# Shaping a minibinder for dehydrogenase OXI1

How can a small protein cover oily side chains while also satisfying the polar groups beside them? This site on dehydrogenase OXI1, from the Colletotrichum destructivum species complex, poses that problem: a largely hydrophobic helical surface lies next to strands and loops bearing arginines and backbone hydrogen-bonding groups.

Target sequence: MSSHNPSSLRGKVAIVTGGSRGIGAAIAVELAMRGANVTVTYVSETSESLAAEVVERIGNMDNEARATAMRADVSSIEQCKKVVEATIALCGEHVDILVNNAGITSKLSVPDITPADFEQAINTNLRGPLFMAQAVIPHLRRPGRIINITSVAARSGYASASL

Starting binder, with three helices and 75 residues: FWEELQKELKKLADAAISGDEEEFEKRLGKIKEIAKEGLEKLGADKENIEDILEFIQNVITTMLNIYREAREENS

Here is the predicted structure of the unmutated complex.
Amino acid sequence: MSSHNPSSLRGKVAIVTGGSRGIGAAIAVELAMRGANVTVTYVSETSESLAAEVVERIGNMDNEARATAMRADVSSIEQCKKVVEATIALCGEHVDILVNNAGITSKLSVPDITPADFEQAINTNLRGPLFMAQAVIPHLRRPGRIINITSVAARSGYASASL
Amino acid sequence: FWEELQKELKKLADAAISGDEEEFEKRLGKIKEIAKEGLEKLGADKENIEDILEFIQNVITTMLNIYREAREENS
């Protein structure tokens, strides 16, 4: 039984992109600790077990919070729509919170960057969050929140290789 | 609205590489206008629109800063 009853989000419905590890997983767990039902997304097959661990952790909170994980490439508007549709089918008719946790990635540290390379770096970091917002807004409760995480991992050339 | 943003992003990228700061700022402003109008048509509230526009600006300026820092190291 929870000794503090963080009911501020009880019954709310949240989607967290990139929620299988790192900051995304931490946010998903925190929302669920406050009572929210959470869908986490991930892109790679290698993150599937990590996403399942997040779902299991939330399921063990004994506060009625529910979680599910979906593999989705958020650079596809159709897959973004499927995430929203599945979340609504499982948890209710509206989404209350969208957390875009796409982390900024960049390959701009190479010496021969062209305008097309610069454009693609921006697209890589904006497409997913904007497509998720586009998919969510028609189903977003009033009031509802869209939170965009602006991780700075891309400021070092190291981050461009591993994200 | 993604397609409209892409047209301005191409112009913004050209300005970033050429170092034309006036053109860069002009295109950034246009990108934010296109996004604002699209989000309003989708029904987003003012607070979410403002947060998304700030996010767009932060991504773009971060990419520009990374590019400029790499340029300085290679010159």
């Amino acid at each position: 039984m929870s000794s503090h009853n963080p009911s501020s989000l009880r019954g709310k419905v949240a989607i967290v992109t990139g929620g299988s590890r790192g900051i995304g997983a931490a946010i998903a767990v925190e929302l669920a600790m406050r009572g929210a039902n959470v869908t986490v997304t991930y892109v790679s097959e290698t993150s599937e077990s990590l996403a399942a661990e997040v779902v299991e952790r939330i399921g063990n909170m004994d506060n009625e919070a529910r979680a599910t994980a979906m593999r989705a490439d958020v650079s596809s508007i159709e897959q973004c729509k499927k995430v929203v549709e599945a979340t609504i089918a499982l948890c209710g008719e509206h989404v209350d919170i969208l957390v875009n946790n796409a982390g900024i990635t960049s390959k701009l540290s190479v010496p021969d960057i062209t305008p097309a390379d610069f454009e693609q770096a921006i697209n890589t970091n904006l497409r997913g969050p904007l497509f998720m917002a586009q998919a969510v807004i028609p189903h977003l409760r009033r009031p509802g929140r869209i939170i965009n995480i602006t991780s700075v991992a891309a400021r070092s050339g190291y981050a461009s290789a591993s994200l | 609205f993604w397609e409209e943003l892409q047209k301005e992003l191409k112009k913004l990228a050209d300005a970033a590489i050429s170092g034309d700061e006036e053109e860069f700022e002009k295109r950034l402003g246009k990108i934010k206008e296109i996004a604002k109008e699209g989000l309003e048509k989708l029904g987003a509230d003012k607070e979410n629109i403002e947060d998304i526009l700030e996010f767009i600006q932060n991504v773009i300026t971060t990419m520009l800063n990374i590019y400029r820092e790499a340029r300085e190291e290679n010159s």

Every structure and binding outcome here is a computational prediction, and none comes from experiment. Residues numbered up to 75 below are the binder's, and those above 100 are the target's. Each variant is built on the best design so far, called the template, and compared with it.

## F1→W + D45→E

Q: F1, at the binder's tip, grazes target Q134, while loop residue D45 brushes G144 and R145. What happens when both grow?

A: Computed binding goes up, and this variant becomes the template. W1 rests on L130 and hydrogen-bonds to Q134, while E45 meets R142. Extra reach may explain the gain, though either edit could be responsible.

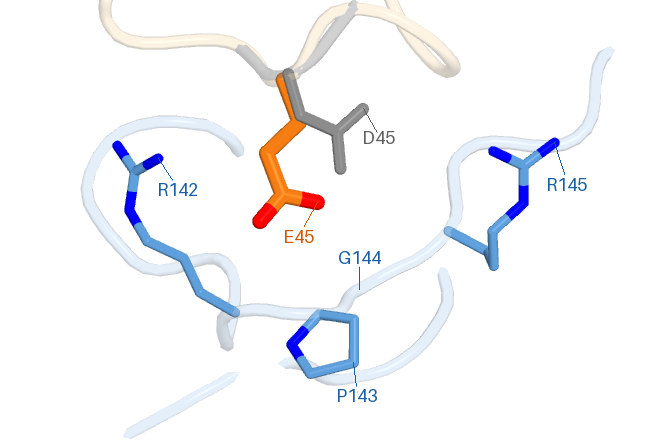
D45→E near target R142, P143, G144 and R145, with the old side chain gray, the new one orange and target residues blue. These views use one predicted model apiece and draw its polar contacts as dashes; the discussion ignores those that don't recur across predictions.

## A70→S

Q: A70 in helix 3 skims L108, V110 and Y158. Does adding a hydroxyl matter?

A: Predicted binding holds about level, so the template stays. Serine makes only glancing contacts, suggesting a peripheral position.

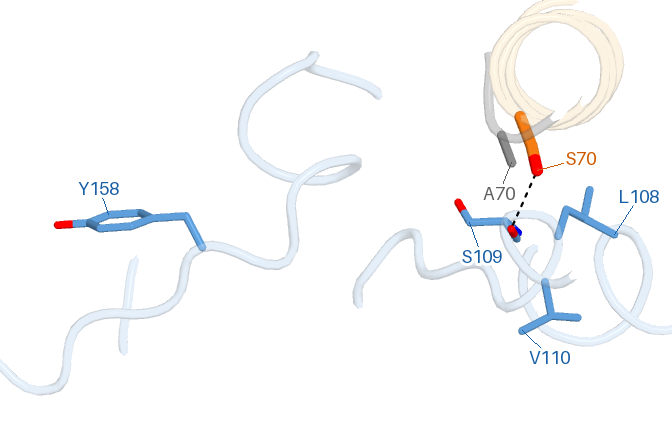
A70→S beside target L108, S109, V110 and Y158.

## N48→W

Q: N48 in helix 3 hydrogen-bonds to R145 and the backbone of G144 and I146. How does tryptophan compare?

A: The variant is expected to be a weaker binder. W48 gains contacts with I137, L140 and R142, but keeps only the G144 hydrogen bond, and nearby salt bridges to R145 disappear. Extra surface apparently cannot replace asparagine's polar fit.

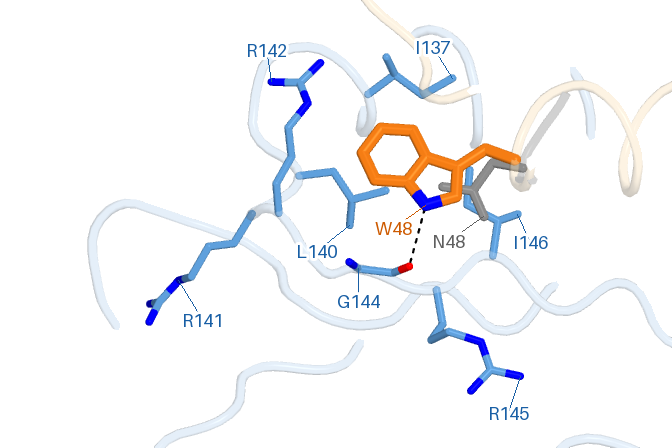
N48→W among target I137, L140, R142, G144, R145 and I146.

## N48→D + L64→V

Q: N48 bonds to the target backbone, and L64, farther along helix 3, leans on F118. What follows from an acid at one and a shorter branch at the other?

A: Computed binding goes down sharply. V64 still touches F118, but D48 loses the hydrogen bonds. Aspartate's side chain cannot donate to a backbone carbonyl, a plausible cause, although the edits are not separated.

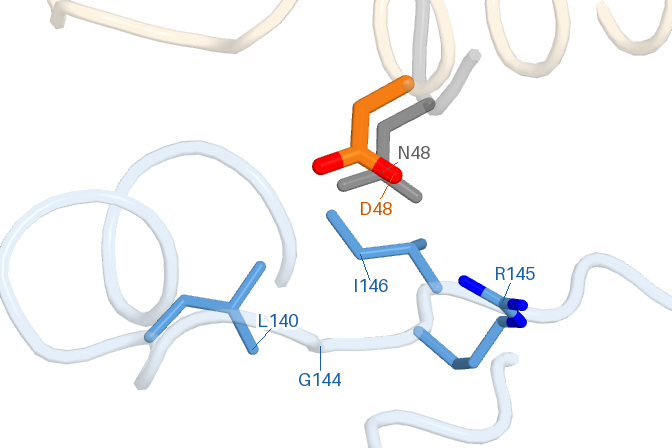
N48→D near target L140, G144, R145 and I146.

## D14→G

Q: D14 in helix 1 only grazes P115. What does removing its side chain do?

A: Expected binding is about the same, and the template keeps D14. Glycine also scarcely meets P115, so there is probably little contact to lose.

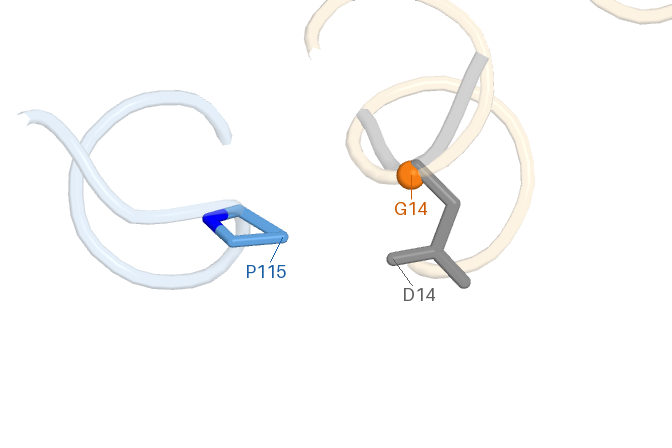
D14→G beside target P115.

## I60→V

Q: I60 in helix 3 sits against I122. Does one carbon fewer make a difference?

A: The model sees little difference, and I60 stays. Valine still reaches I122, apparently preserving the hydrophobic contact.

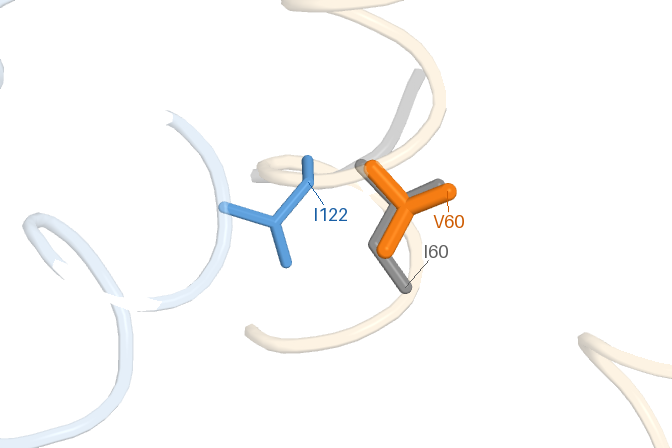
I60→V beside target I122.

## L64→Q

Q: L64 lies against the ring of F118. How does a polar amide fare there?

A: Computed binding is roughly unchanged, leaving the template as it is. Q64 hardly reaches F118, and R145 loses its bonds to binder E47, N48 and D51. The contacts do not explain why these losses are tolerated.

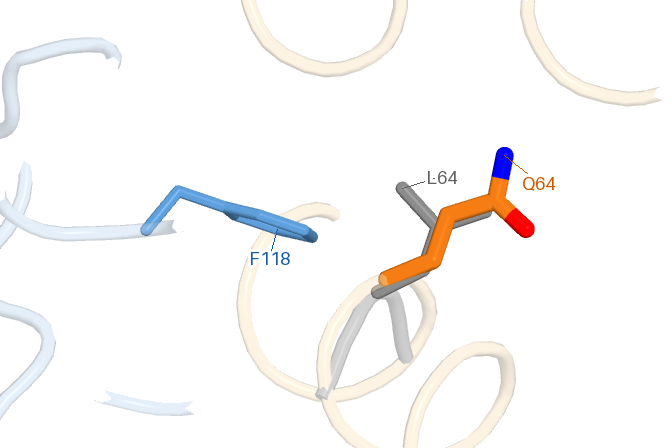
L64→Q beside target F118.

## F55→S

Q: F55 in helix 3 spans L126, P129, N148 and T150. What if a small hydroxyl-bearing side chain takes its place?

A: The edit is expected to hurt. Of those partners, serine keeps only N148. The ring probably fills space between the target's helix and strand that serine leaves open.

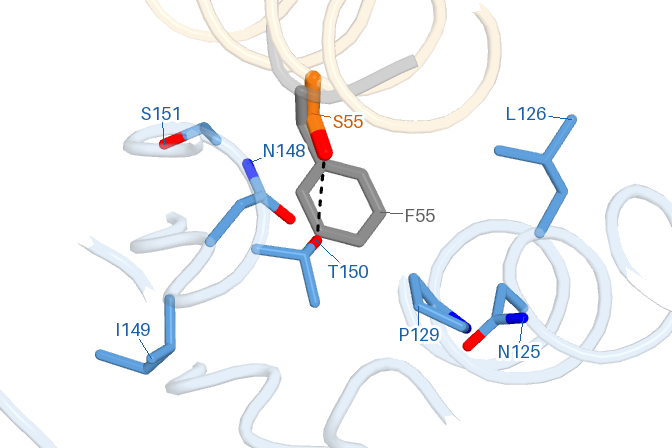
F55→S among target L126, P129, N148 and T150.

## D51→S + F55→G

Q: D51 forms a salt bridge with R145, one helical turn from where F55 covers L126 and P129. What comes of shrinking both?

A: This variant is far less likely to bind, by the model. S51 trades the bridge for hydrogen bonds to N148 and the I146 backbone, while G55 merely brushes T150. Lost ring packing and glycine's flexibility are likely costs, though D51→S may contribute.

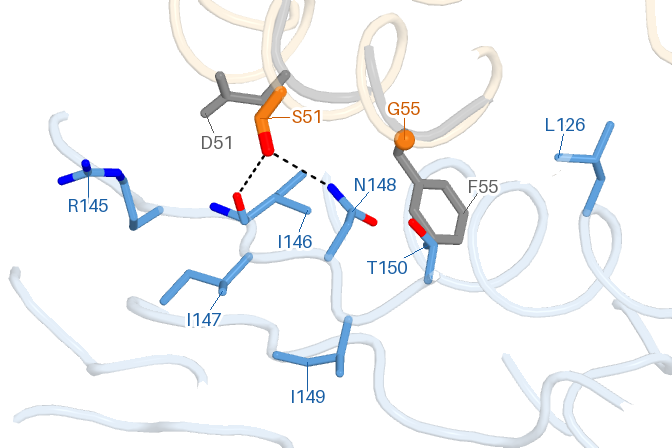
D51→S + F55→G near target L126, R145, I146, N148 and T150.

## L39→F

Q: L39 in helix 2 just brushes I137. What does an aromatic ring do here?

A: The result is expected to be a stronger binder and becomes the template. F39 nestles against L130, A133, Q134 and I137. Covering this mostly hydrophobic patch seems to outweigh the contacts lost by binder W2, L42 and I52.

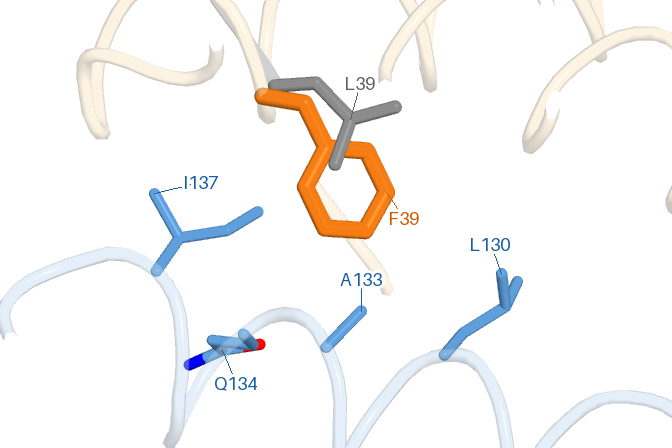
L39→F among target L130, A133, Q134 and I137.

## G38→K

Q: Next door, G38 has no lasting contact with the target. What changes with lysine?

A: Computed binding goes up, so K38 joins the template. It lies against Q134, where W1 gives up some packing. The new contact may help, as may lysine's greater preference for helices.

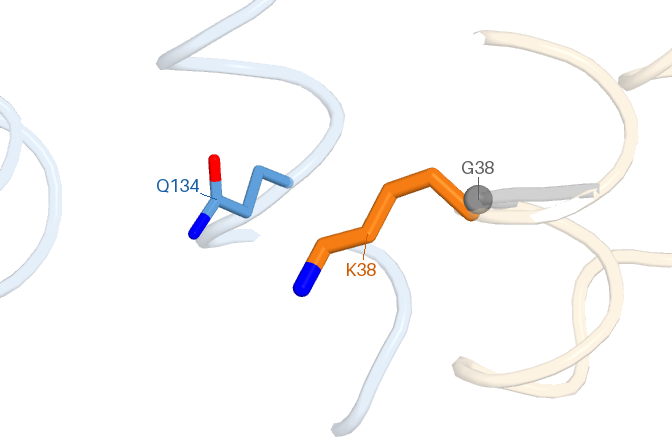
G38→K beside target Q134.

## I17→A + F55→G

Q: I17 in helix 1 touches T114 and P115, while F55 reaches from L126 to T150. How does the binder respond to trimming both?

A: It is less likely to bind, by the model. A17 retains P115, but G55 has no stable partner. The missing ring fits the earlier results at this position, though alanine's share is unknown.

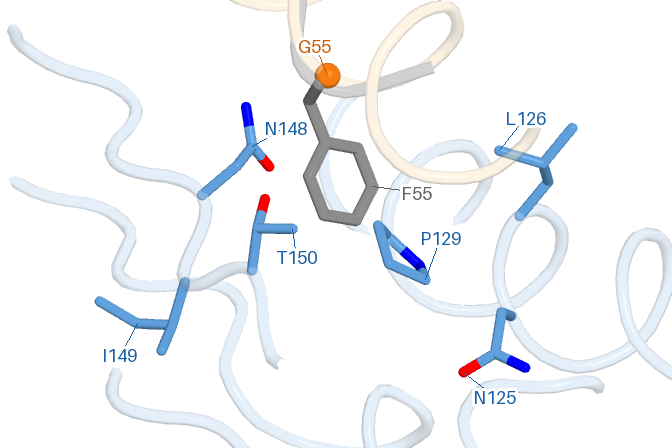
F55→G near target L126, P129, N148 and T150.

## N48→F + Y67→A

Q: N48 hydrogen-bonds to G144, R145 and I146, and Y67, late in helix 3, covers I113 and F118. What if the first gains a ring and the second gives one up?

A: Computed binding goes down steeply. F48 contacts G144 without hydrogen bonds, and A67 keeps F118 but loses I113. Either loss could contribute, and the first echoes the other replacements of N48.

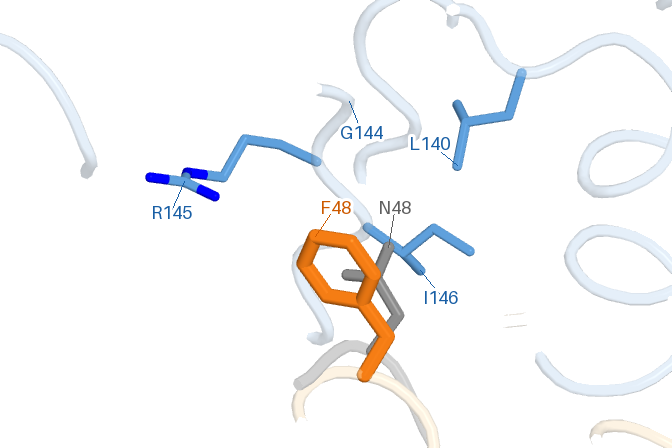
N48→F near target L140, G144, R145 and I146.

## I17→W + I52→E

Q: I17 rests on T114 and P115, while I52 in helix 3 lightly touches residues including I146 and N148. What do added bulk and charge bring?

A: Predicted binding hardly moves, and neither edit is kept. W17 holds the same partners, and E52 hydrogen-bonds to N148. Both edits may be neutral, or their effects may cancel.

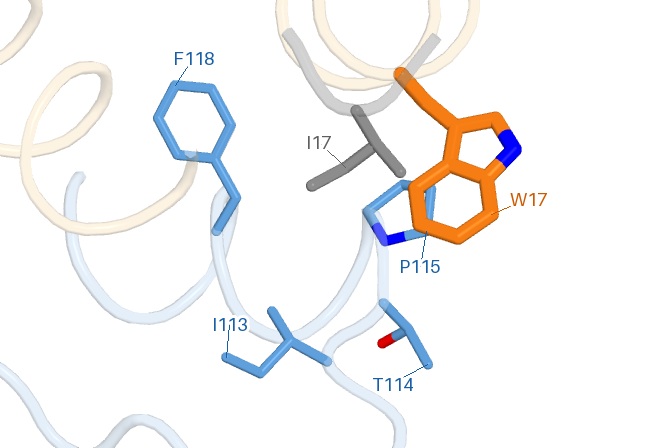
I17→W near target I113, T114, P115 and F118.

## L9→T

Q: L9 in helix 1 meets E119 and I122. How does the smaller, more polar threonine compare?

A: The variant is about as likely to bind, by the model, and L9 stays. Threonine reaches both partners, which may be enough.

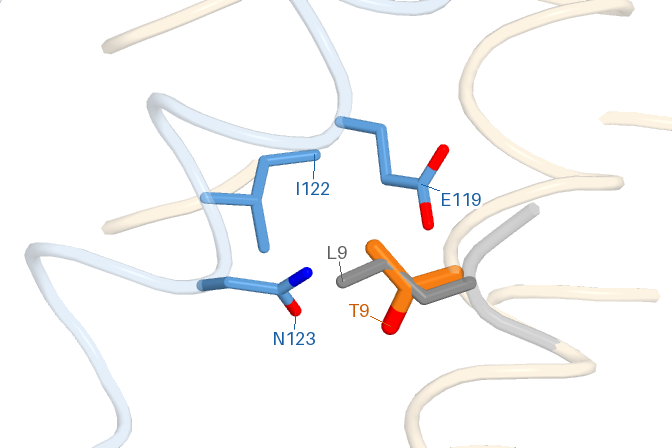
L9→T near target E119, I122 and N123.

## E69→Q

Q: E69 in helix 3 forms a salt bridge with R155. What does neutralizing it do?

A: Computed binding stays about level, and the template is unchanged. Q69 makes no persistent contact, so the bridge probably adds little, perhaps because water competes for both charges.

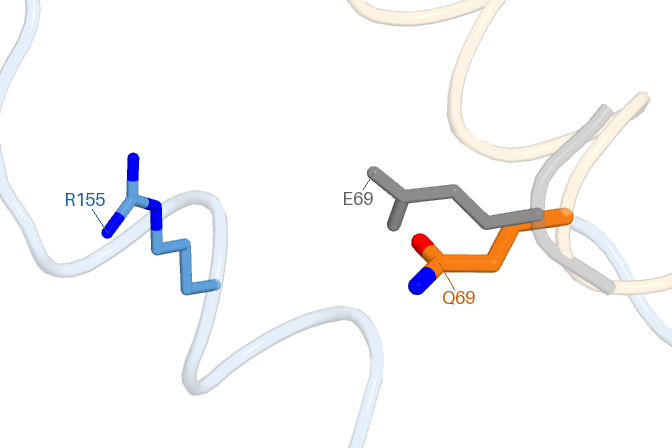
E69→Q beside target R155.

## F1→W + G38→K + L39→F + D45→E

The best design carries these four edits. It is expected to be a far stronger binder than the start, and its interface is predicted with confidence.

Final sequence: WWEELQKELKKLADAAISGDEEEFEKRLGKIKEIAKEKFEKLGAEKENIEDILEFIQNVITTMLNIYREAREENS

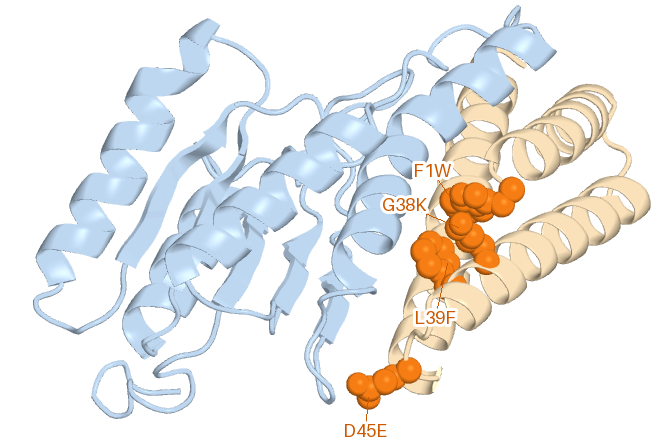
The final complex, with the target pale blue, the binder pale orange and side chains that differ from the start as orange spheres.

## What this target wants

The predictions favor aromatic rings over the target's hydrophobic surface: binder F55 against L126 and P129, and F39 against L130, A133 and I137. They also favor asparagine at 48, whose small amide bonds to the backbone of G144 and I146. Around these, lysine at 38 is expected to help, as is the pair W1 and E45.

Nonpolar contacts with target F118 and I122 extend the interface, although binder positions 9, 60 and 64 each tolerate a smaller or more polar residue. Salt bridges to R145 and R155 can disappear with little predicted cost. The edits to avoid are shrinking F55 and replacing N48 with an acid or a ring, since computed binding goes down in every variant that does either.